Student: A tyrosine on one of the target's helices sits in the site where this 88-residue minibinder docks. The target is a gamma-butyrobetaine hydroxylase-like N-terminal domain-containing protein from Pseudomonadota.

Target sequence: MTKTGIPIPTAIKLHQKSQQLEVTFPGNSYLLPYEYLRVFSPSAEVRGHGNQEMTLIGGKKNVQITDIEAVGRYAIKLTFDDGHDSGLYTWQTLYELGRDYQTNWHQYLKRLEAAGLARSNDTSVKTFHPKHRD

Starting binder: QKNKKLKKKAKKIYEVYEEVFKEFGAESNLKYLKEAYEDFLELVLDDDDLSDEKKIKYFIQEIYASIADLSEETRKKIAKKALKKLNQ

Backbone model:
Amino acid sequence: MTKTGIPIPTAIKLHQKSQQLEVTFPGNSYLLPYEYLRVFSPSAEVRGHGNQEMTLIGGKKNVQITDIEAVGRYAIKLTFDDGHDSGLYTWQTLYELGRDYQTNWHQYLKRLEAAGLARSNDTSVKTFHPKHRD
Amino acid sequence: QKNKKLKKKAKKIYEVYEEVFKEFGAESNLKYLKEAYEDFLELVLDDDDLSDEKKIKYFIQEIYASIADLSEETRKKIAKKALKKLNQ
């Protein structure tokens, strides 16, 4: 990452009632739902390994963030009430998640529908991948 | 009760966008629009930590997420038409 190319937040705020993280960059601000941060977590568990597609996770509509920690001067770590705490959200990651929210969220909803998963039930985590090769 | 004016405003926004989606052939997107409206009512409406302006900005963001599969040109036409209807 180049230091000059990455916006640095001037404020980060948790809105617990609406379940949104507000991230303020110079000249712009994003409201990022906790659910979105959880299902798009930059953790290896969500992002997959090698050529695998990102893990498809349902049932997180009401997830809460129970802790937020600064990591160096470049990221935050979020702890969710389902025990997930392995995602490191760099300033670039937060910026990209905010910038791409509309596309990412729409595609996520379509993936849920295609997999028969819902946002609001206790559905087991499924890895979405190509059909089994024998 | 407490947010009656905002709730009425959100309902009008939803109804205008529902009409405009239909006008531009986006009927398959209506289920995502309805979900965005339901999320607003369930989670955002009563969050006293957010200003009404931020609440509406969030709702509009969710509405445009519901048509993210449409071309940029079509999304711009939808936005223009919906804003015109909401202003009159």

What meets that tyrosine?

Tutor: That is target Y101, met by Q61 and E62 on binder helix 3. Nearby, binder Y58 rests on target Q20, L31 and P33, while binder helix 2 makes salt bridges with target K61, E113 and R119. All structures and outcomes here are computed, by predicting each complex and scoring its interface, rather than measured. Each variant is compared with the template, the best design so far.

Student: What does V44F+A68L do to the binder?

Tutor: It ranks far worse. In helix 2, F44 presses on target S18 and Q20, which valine only grazes, while loop residue L68 keeps alanine's contacts with target Q102 and H106. Binder Q61 and S66 lose hydrogen bonds, so the added bulk may unsettle helix 3.

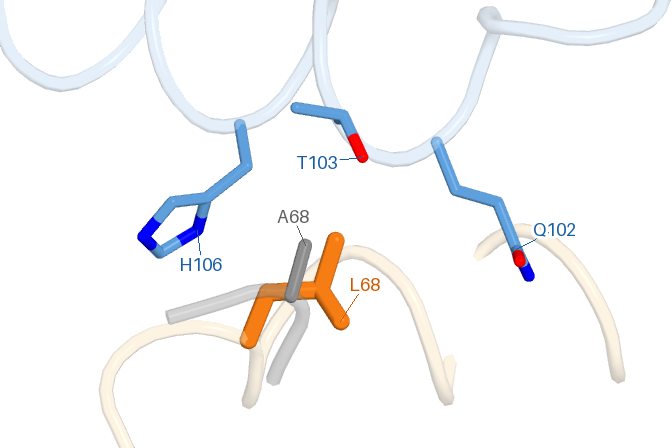
Binder A68L beside target Q102, T103 and H106, with the old side chain gray, the new one orange and target residues blue. Throughout, dashed lines are the polar contacts of just the one model drawn; some don't hold up in repeat predictions, and the text doesn't count them.

Student: And V44Y+A68L?

Tutor: This also ranks far worse, and its placement is too uncertain to read contacts from. Both variants combine an aromatic 44 with L68, so either feature could be responsible.

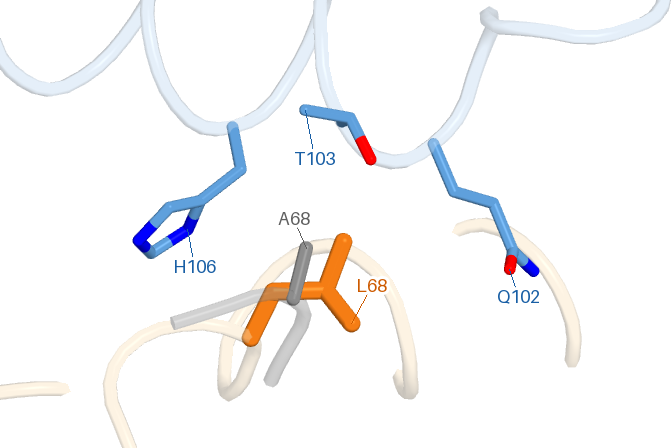
Binder A68L with target Q102, T103 and H106.

Student: What about D49Q+K54H?

Tutor: It is predicted to bind worse. Binder loop residue Q49 gains a hydrogen bond to target H15, but helix 3 loses the salt bridge from K54 to target E22. Histidine is shorter and mostly uncharged, and the new bond probably cannot compensate.

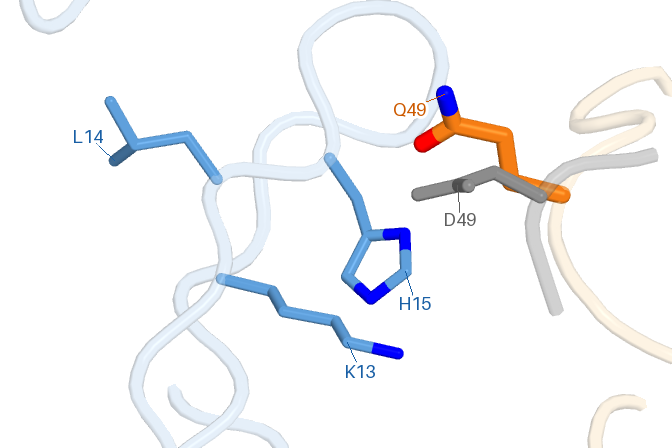
Binder D49Q near target K13, L14 and H15.

Student: How does E42R+S66P fare?

Tutor: It is inferior by the score. Binder R42 hydrogen-bonds to target N62, but replaces a salt bridge to target K61 with neighboring positive charges. In helix 3, P66 keeps the backbone bond to target H106 and adds contact with L109, while binder A65 loses its own bond to that histidine. Repulsion and helix distortion are both plausible costs.

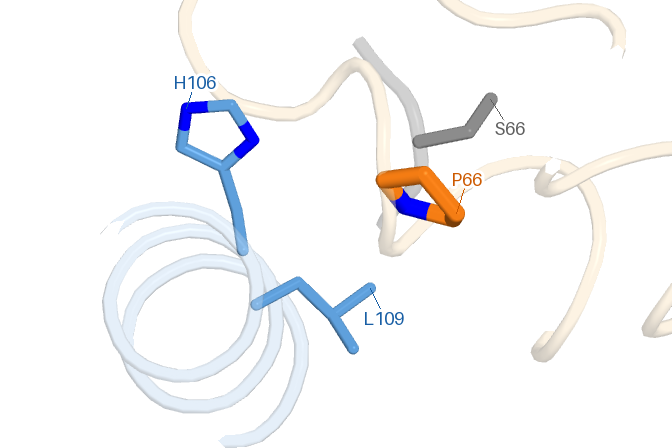
Binder S66P beside target H106 and L109.

Student: What happens with D48Q+D69W?

Tutor: The pair is predicted to be very harmful. In the template's loops, D48 brushes target K17 and D69 lies against target H106. The variant has no reliable docked position, so crowding by tryptophan is only a guess.

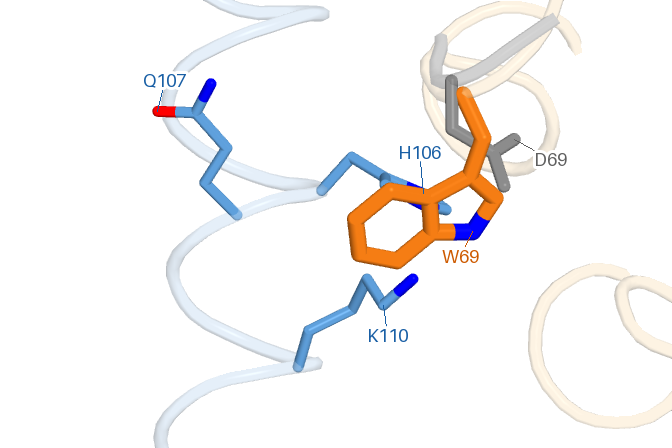
Binder D69W, overlaid on the earlier design's pose, with target H106, Q107 and K110.

Student: And L43Y+Y64M?

Tutor: It ranks about the same, so the template stays. Where leucine in helix 2 barely reaches, Y43 contacts target S18, Q19 and K61 and hydrogen-bonds to N62. Binder position 64 only skims target Q102 either way. Extra contacts need not improve a design.

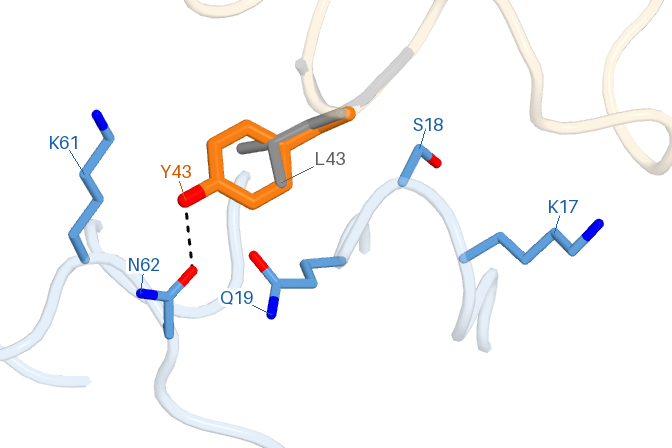
Binder L43Y among target K17, S18, Q19, K61 and N62.

Student: What comes of K54N+S66F?

Tutor: It is predicted to bind far worse, with no trustworthy arrangement of the complex. Asparagine lacks the charge that pairs with target E22, and phenylalanine may be too large where the binder backbone meets target H106.

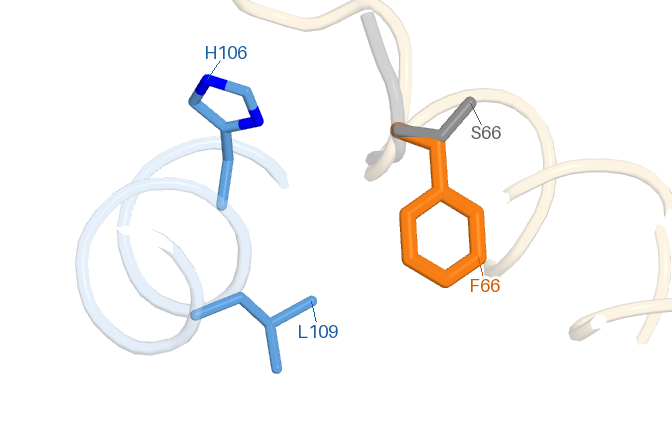
Binder S66F near target H106 and L109.

Student: How about Y58F+D69G?

Tutor: This ranks better and becomes the template. Binder F58 still covers target Q20, L31 and P33, so that packing needs no hydroxyl. G69 largely withdraws from target H106, and binder Q61 loses its bond to the backbone of target L31. A less polar ring may suit the leucine and proline, or glycine may relax the loop.

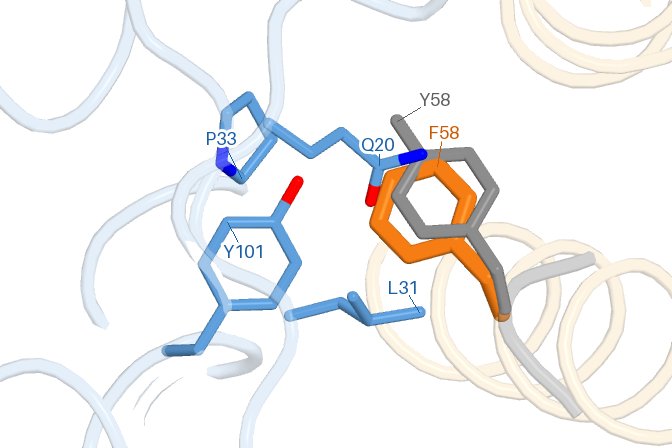
Binder Y58F against target Q20, L31, P33 and Y101.

Student: What does V44N+K80E do?

Tutor: It is predicted to be helpful, and both mutations carry forward. Binder N44, like valine, only grazes target S18 and Q20, and position 80 in helix 4 has no lasting target contact. Binder F58 gains target Y101 while binder A68 leaves target Q102, but the contacts don't clearly explain the improvement.

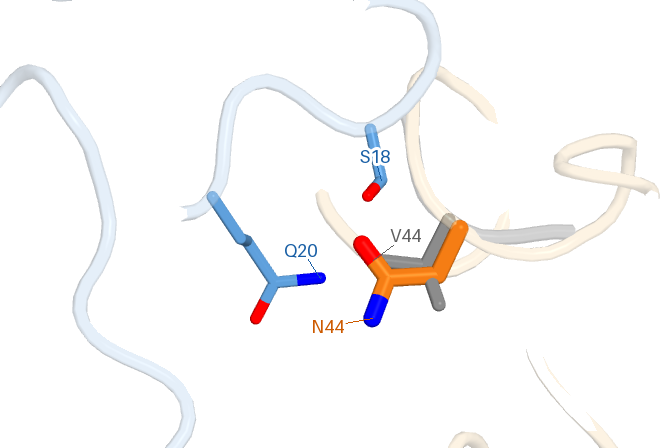
Binder V44N beside target S18 and Q20.

Student: And D47L+A65L?

Tutor: It is far inferior by the score and cannot be placed with confidence. In the template, loop residue D47 hydrogen-bonds to the side chain and backbone of target S18, which a leucine side chain cannot do. Binder A65 nestles against target Q102 and W105, where leucine may not fit.

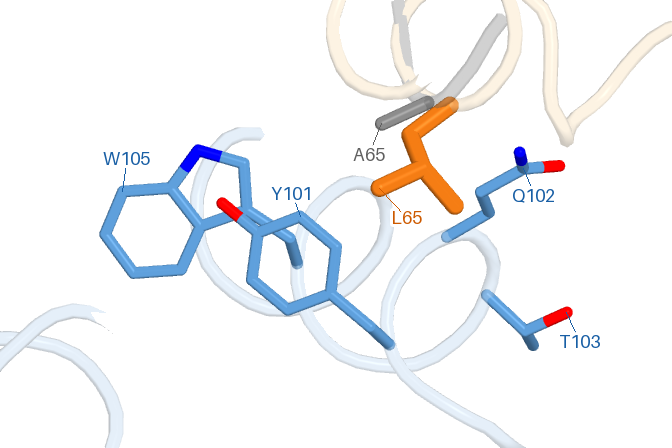
Binder A65L, overlaid on the earlier design's pose, with target Y101, Q102, T103 and W105.

Student: What about F58I+S66G?

Tutor: That ranks far worse. Binder I58 still touches target Q20 and L31 but misses P33 and Y101, which the ring reaches. G66 retains the backbone bond to target H106, although glycine may loosen helix 3.

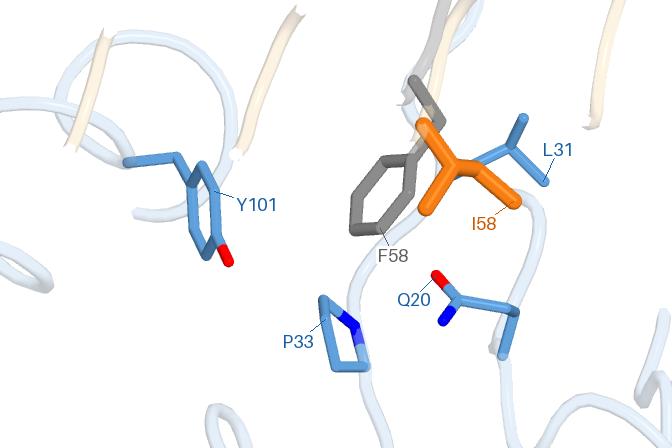
Binder F58I with target Q20, L31, P33 and Y101.

Student: How does Q61N+S66A compare?

Tutor: It is superior by the score and becomes the template. Binder Q61 leans on target Y101 and Q102, whereas the shorter N61 hydrogen-bonds to that glutamine. A66 preserves the backbone bond to target H106, and alanine generally favors helices. Either mutation could supply the gain.

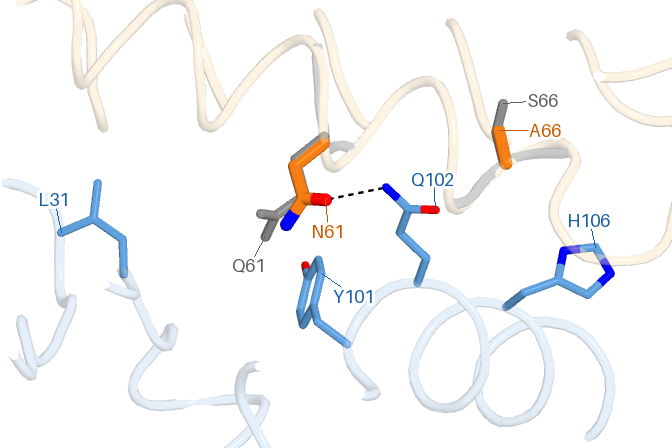
Binder Q61N+S66A with target L31, Y101, Q102 and H106.

Student: What happens with E35D+F58S?

Tutor: It is predicted to bind far worse. Shortening binder E35 loses the salt bridge to target R119. S58 hydrogen-bonds to target Q20 but gives up the ring's packing against L31, P33 and Y101. Both side chains seem too short for their former partners.

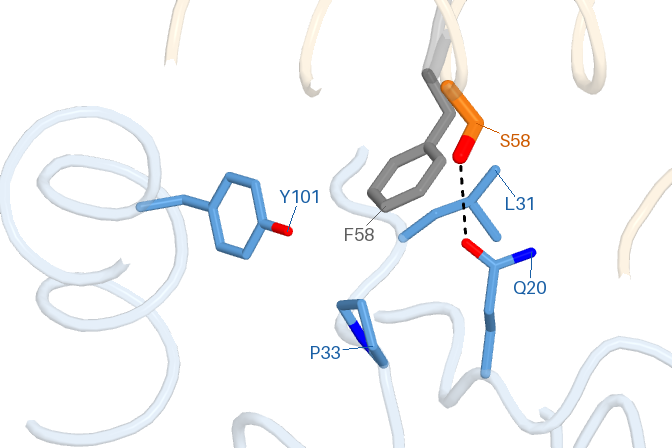
Binder F58S near target Q20, L31, P33 and Y101.

Student: And L43R+D47S?

Tutor: The pair is predicted to be harmless, with no clear gain, and isn't kept. Binder R43 adds hydrogen bonds to target Q19, N62 and the K61 backbone, but approaches the positive R119. S47 stays against target K17 and S18 without aspartate's hydrogen bonds, while binder D48 gains a salt bridge to that lysine. Gains and losses may cancel.

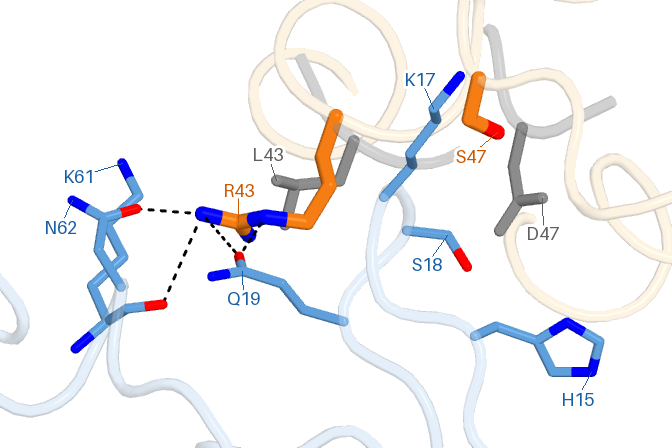
Binder L43R+D47S among target H15, K17, S18, Q19, K61 and N62.

Student: What does D39E+N61A do?

Tutor: It ranks far worse. Binder E39 keeps the salt bridge to target R119, loses the one to target K61 and nears the target's own negative E35. Binder E42 also parts from that lysine, and A61 cannot make asparagine's hydrogen bond to target Q102. Preserving a charge need not preserve its geometry.

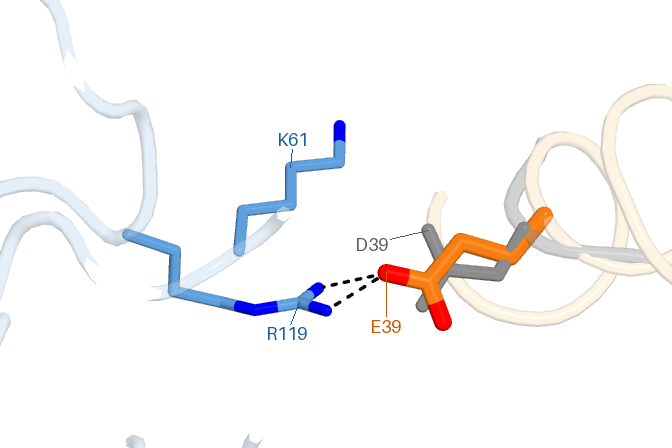
Binder D39E beside target K61 and R119.

Student: How about F58L+E62D?

Tutor: It is predicted to be harmful. Binder L58 touches target Q20 and L31 but loses P33 and Y101. D62 retains glutamate's hydrogen bond and packing with target Y101, so the missing ring is the likelier cause, though it isn't isolated.

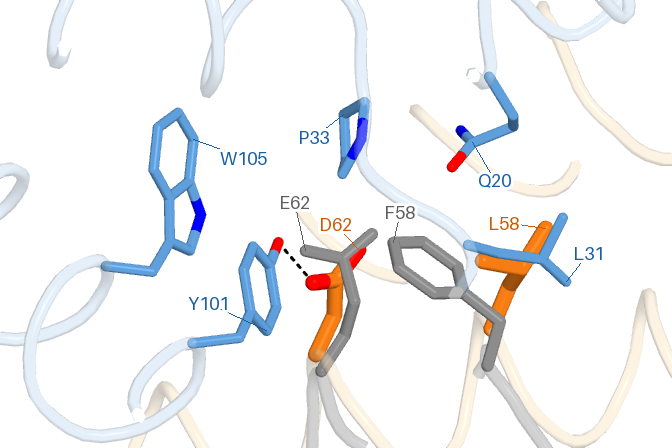
Binder F58L+E62D with target Q20, L31, P33, Y101 and W105.

Student: And F58Y+I67L?

Tutor: It is far inferior by the score, with no dependable pose. The mutations restore a hydroxyl to the ring facing target L31, P33 and Y101 and reshape a helix 3 residue that hardly meets target H106. The starting binder docks with Y58, so the contacts don't explain so large a drop.

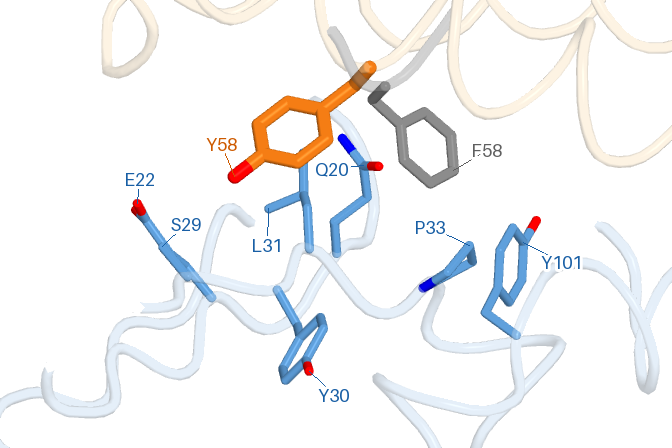
Binder F58Y with target Q20, E22, S29, Y30, L31, P33 and Y101.

Student: What comes of K31R+E62Y?

Tutor: Its rank is essentially unchanged, and the template stays. Binder R31 keeps the salt bridge to target E113 and adds packing there. Y62 leaves target Y101, instead lying against W105 and hydrogen-bonding to it and R119, apparently an even trade.

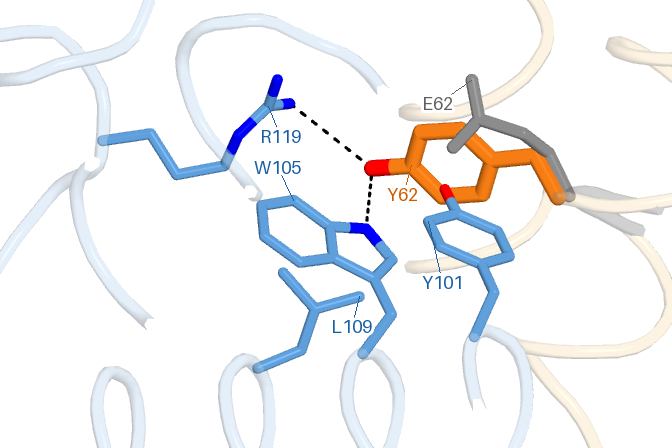
Binder E62Y among target Y101, W105, L109 and R119.

Student: Which design is best overall?

Tutor: The template carrying V44N+Y58F+Q61N+S66A+D69G+K80E. It ranks far better than the start, and its interface is predicted with confidence.

Final binder: QKNKKLKKKAKKIYEVYEEVFKEFGAESNLKYLKEAYEDFLELNLDDDDLSDEKKIKFFINEIYAAIAGLSEETRKKIAEKALKKLNQ

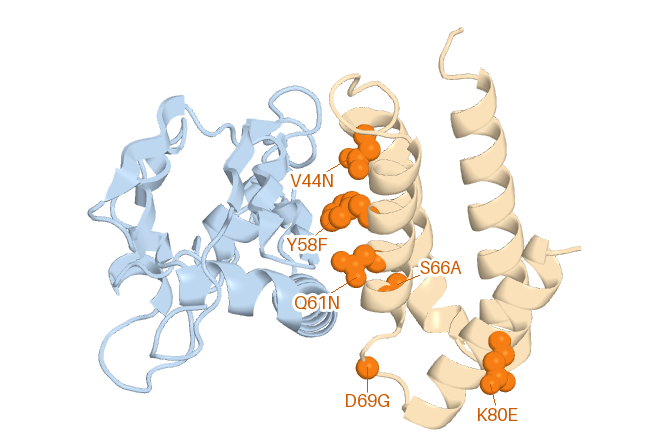
The whole final complex, with the target pale blue, the binder pale orange and side chains that differ from the start as orange spheres.

Student: So what does this target want from a binder?

Tutor: The predictions favor phenylalanine at binder 58, spanning target L31, P33 and Y101. Further along helix 3, they favor N61 bonding to target Q102, a hydrogen-bonding side chain at binder 62, and alanines at 65 and 66, whose backbone meets target H106.

Around that core they favor matched charges: binder E35, D39 and E42 facing target K61 and R119, binder K54 facing target E22, and lysine or arginine at binder 31 facing target E113. Binder Y32 packs against target L109 and K110, and binder L50 against target H15 and L31, though neither is varied. Binder 43 tolerates quite different side chains, and a small polar residue at 47 suits target S18.

The predictions disfavor replacing binder F58, adding bulk at 44, 65, 66, 68 or 69, putting proline or glycine at 66, and breaking the salt bridges. Since all the mutations come in pairs, each preference for a single position remains an inference.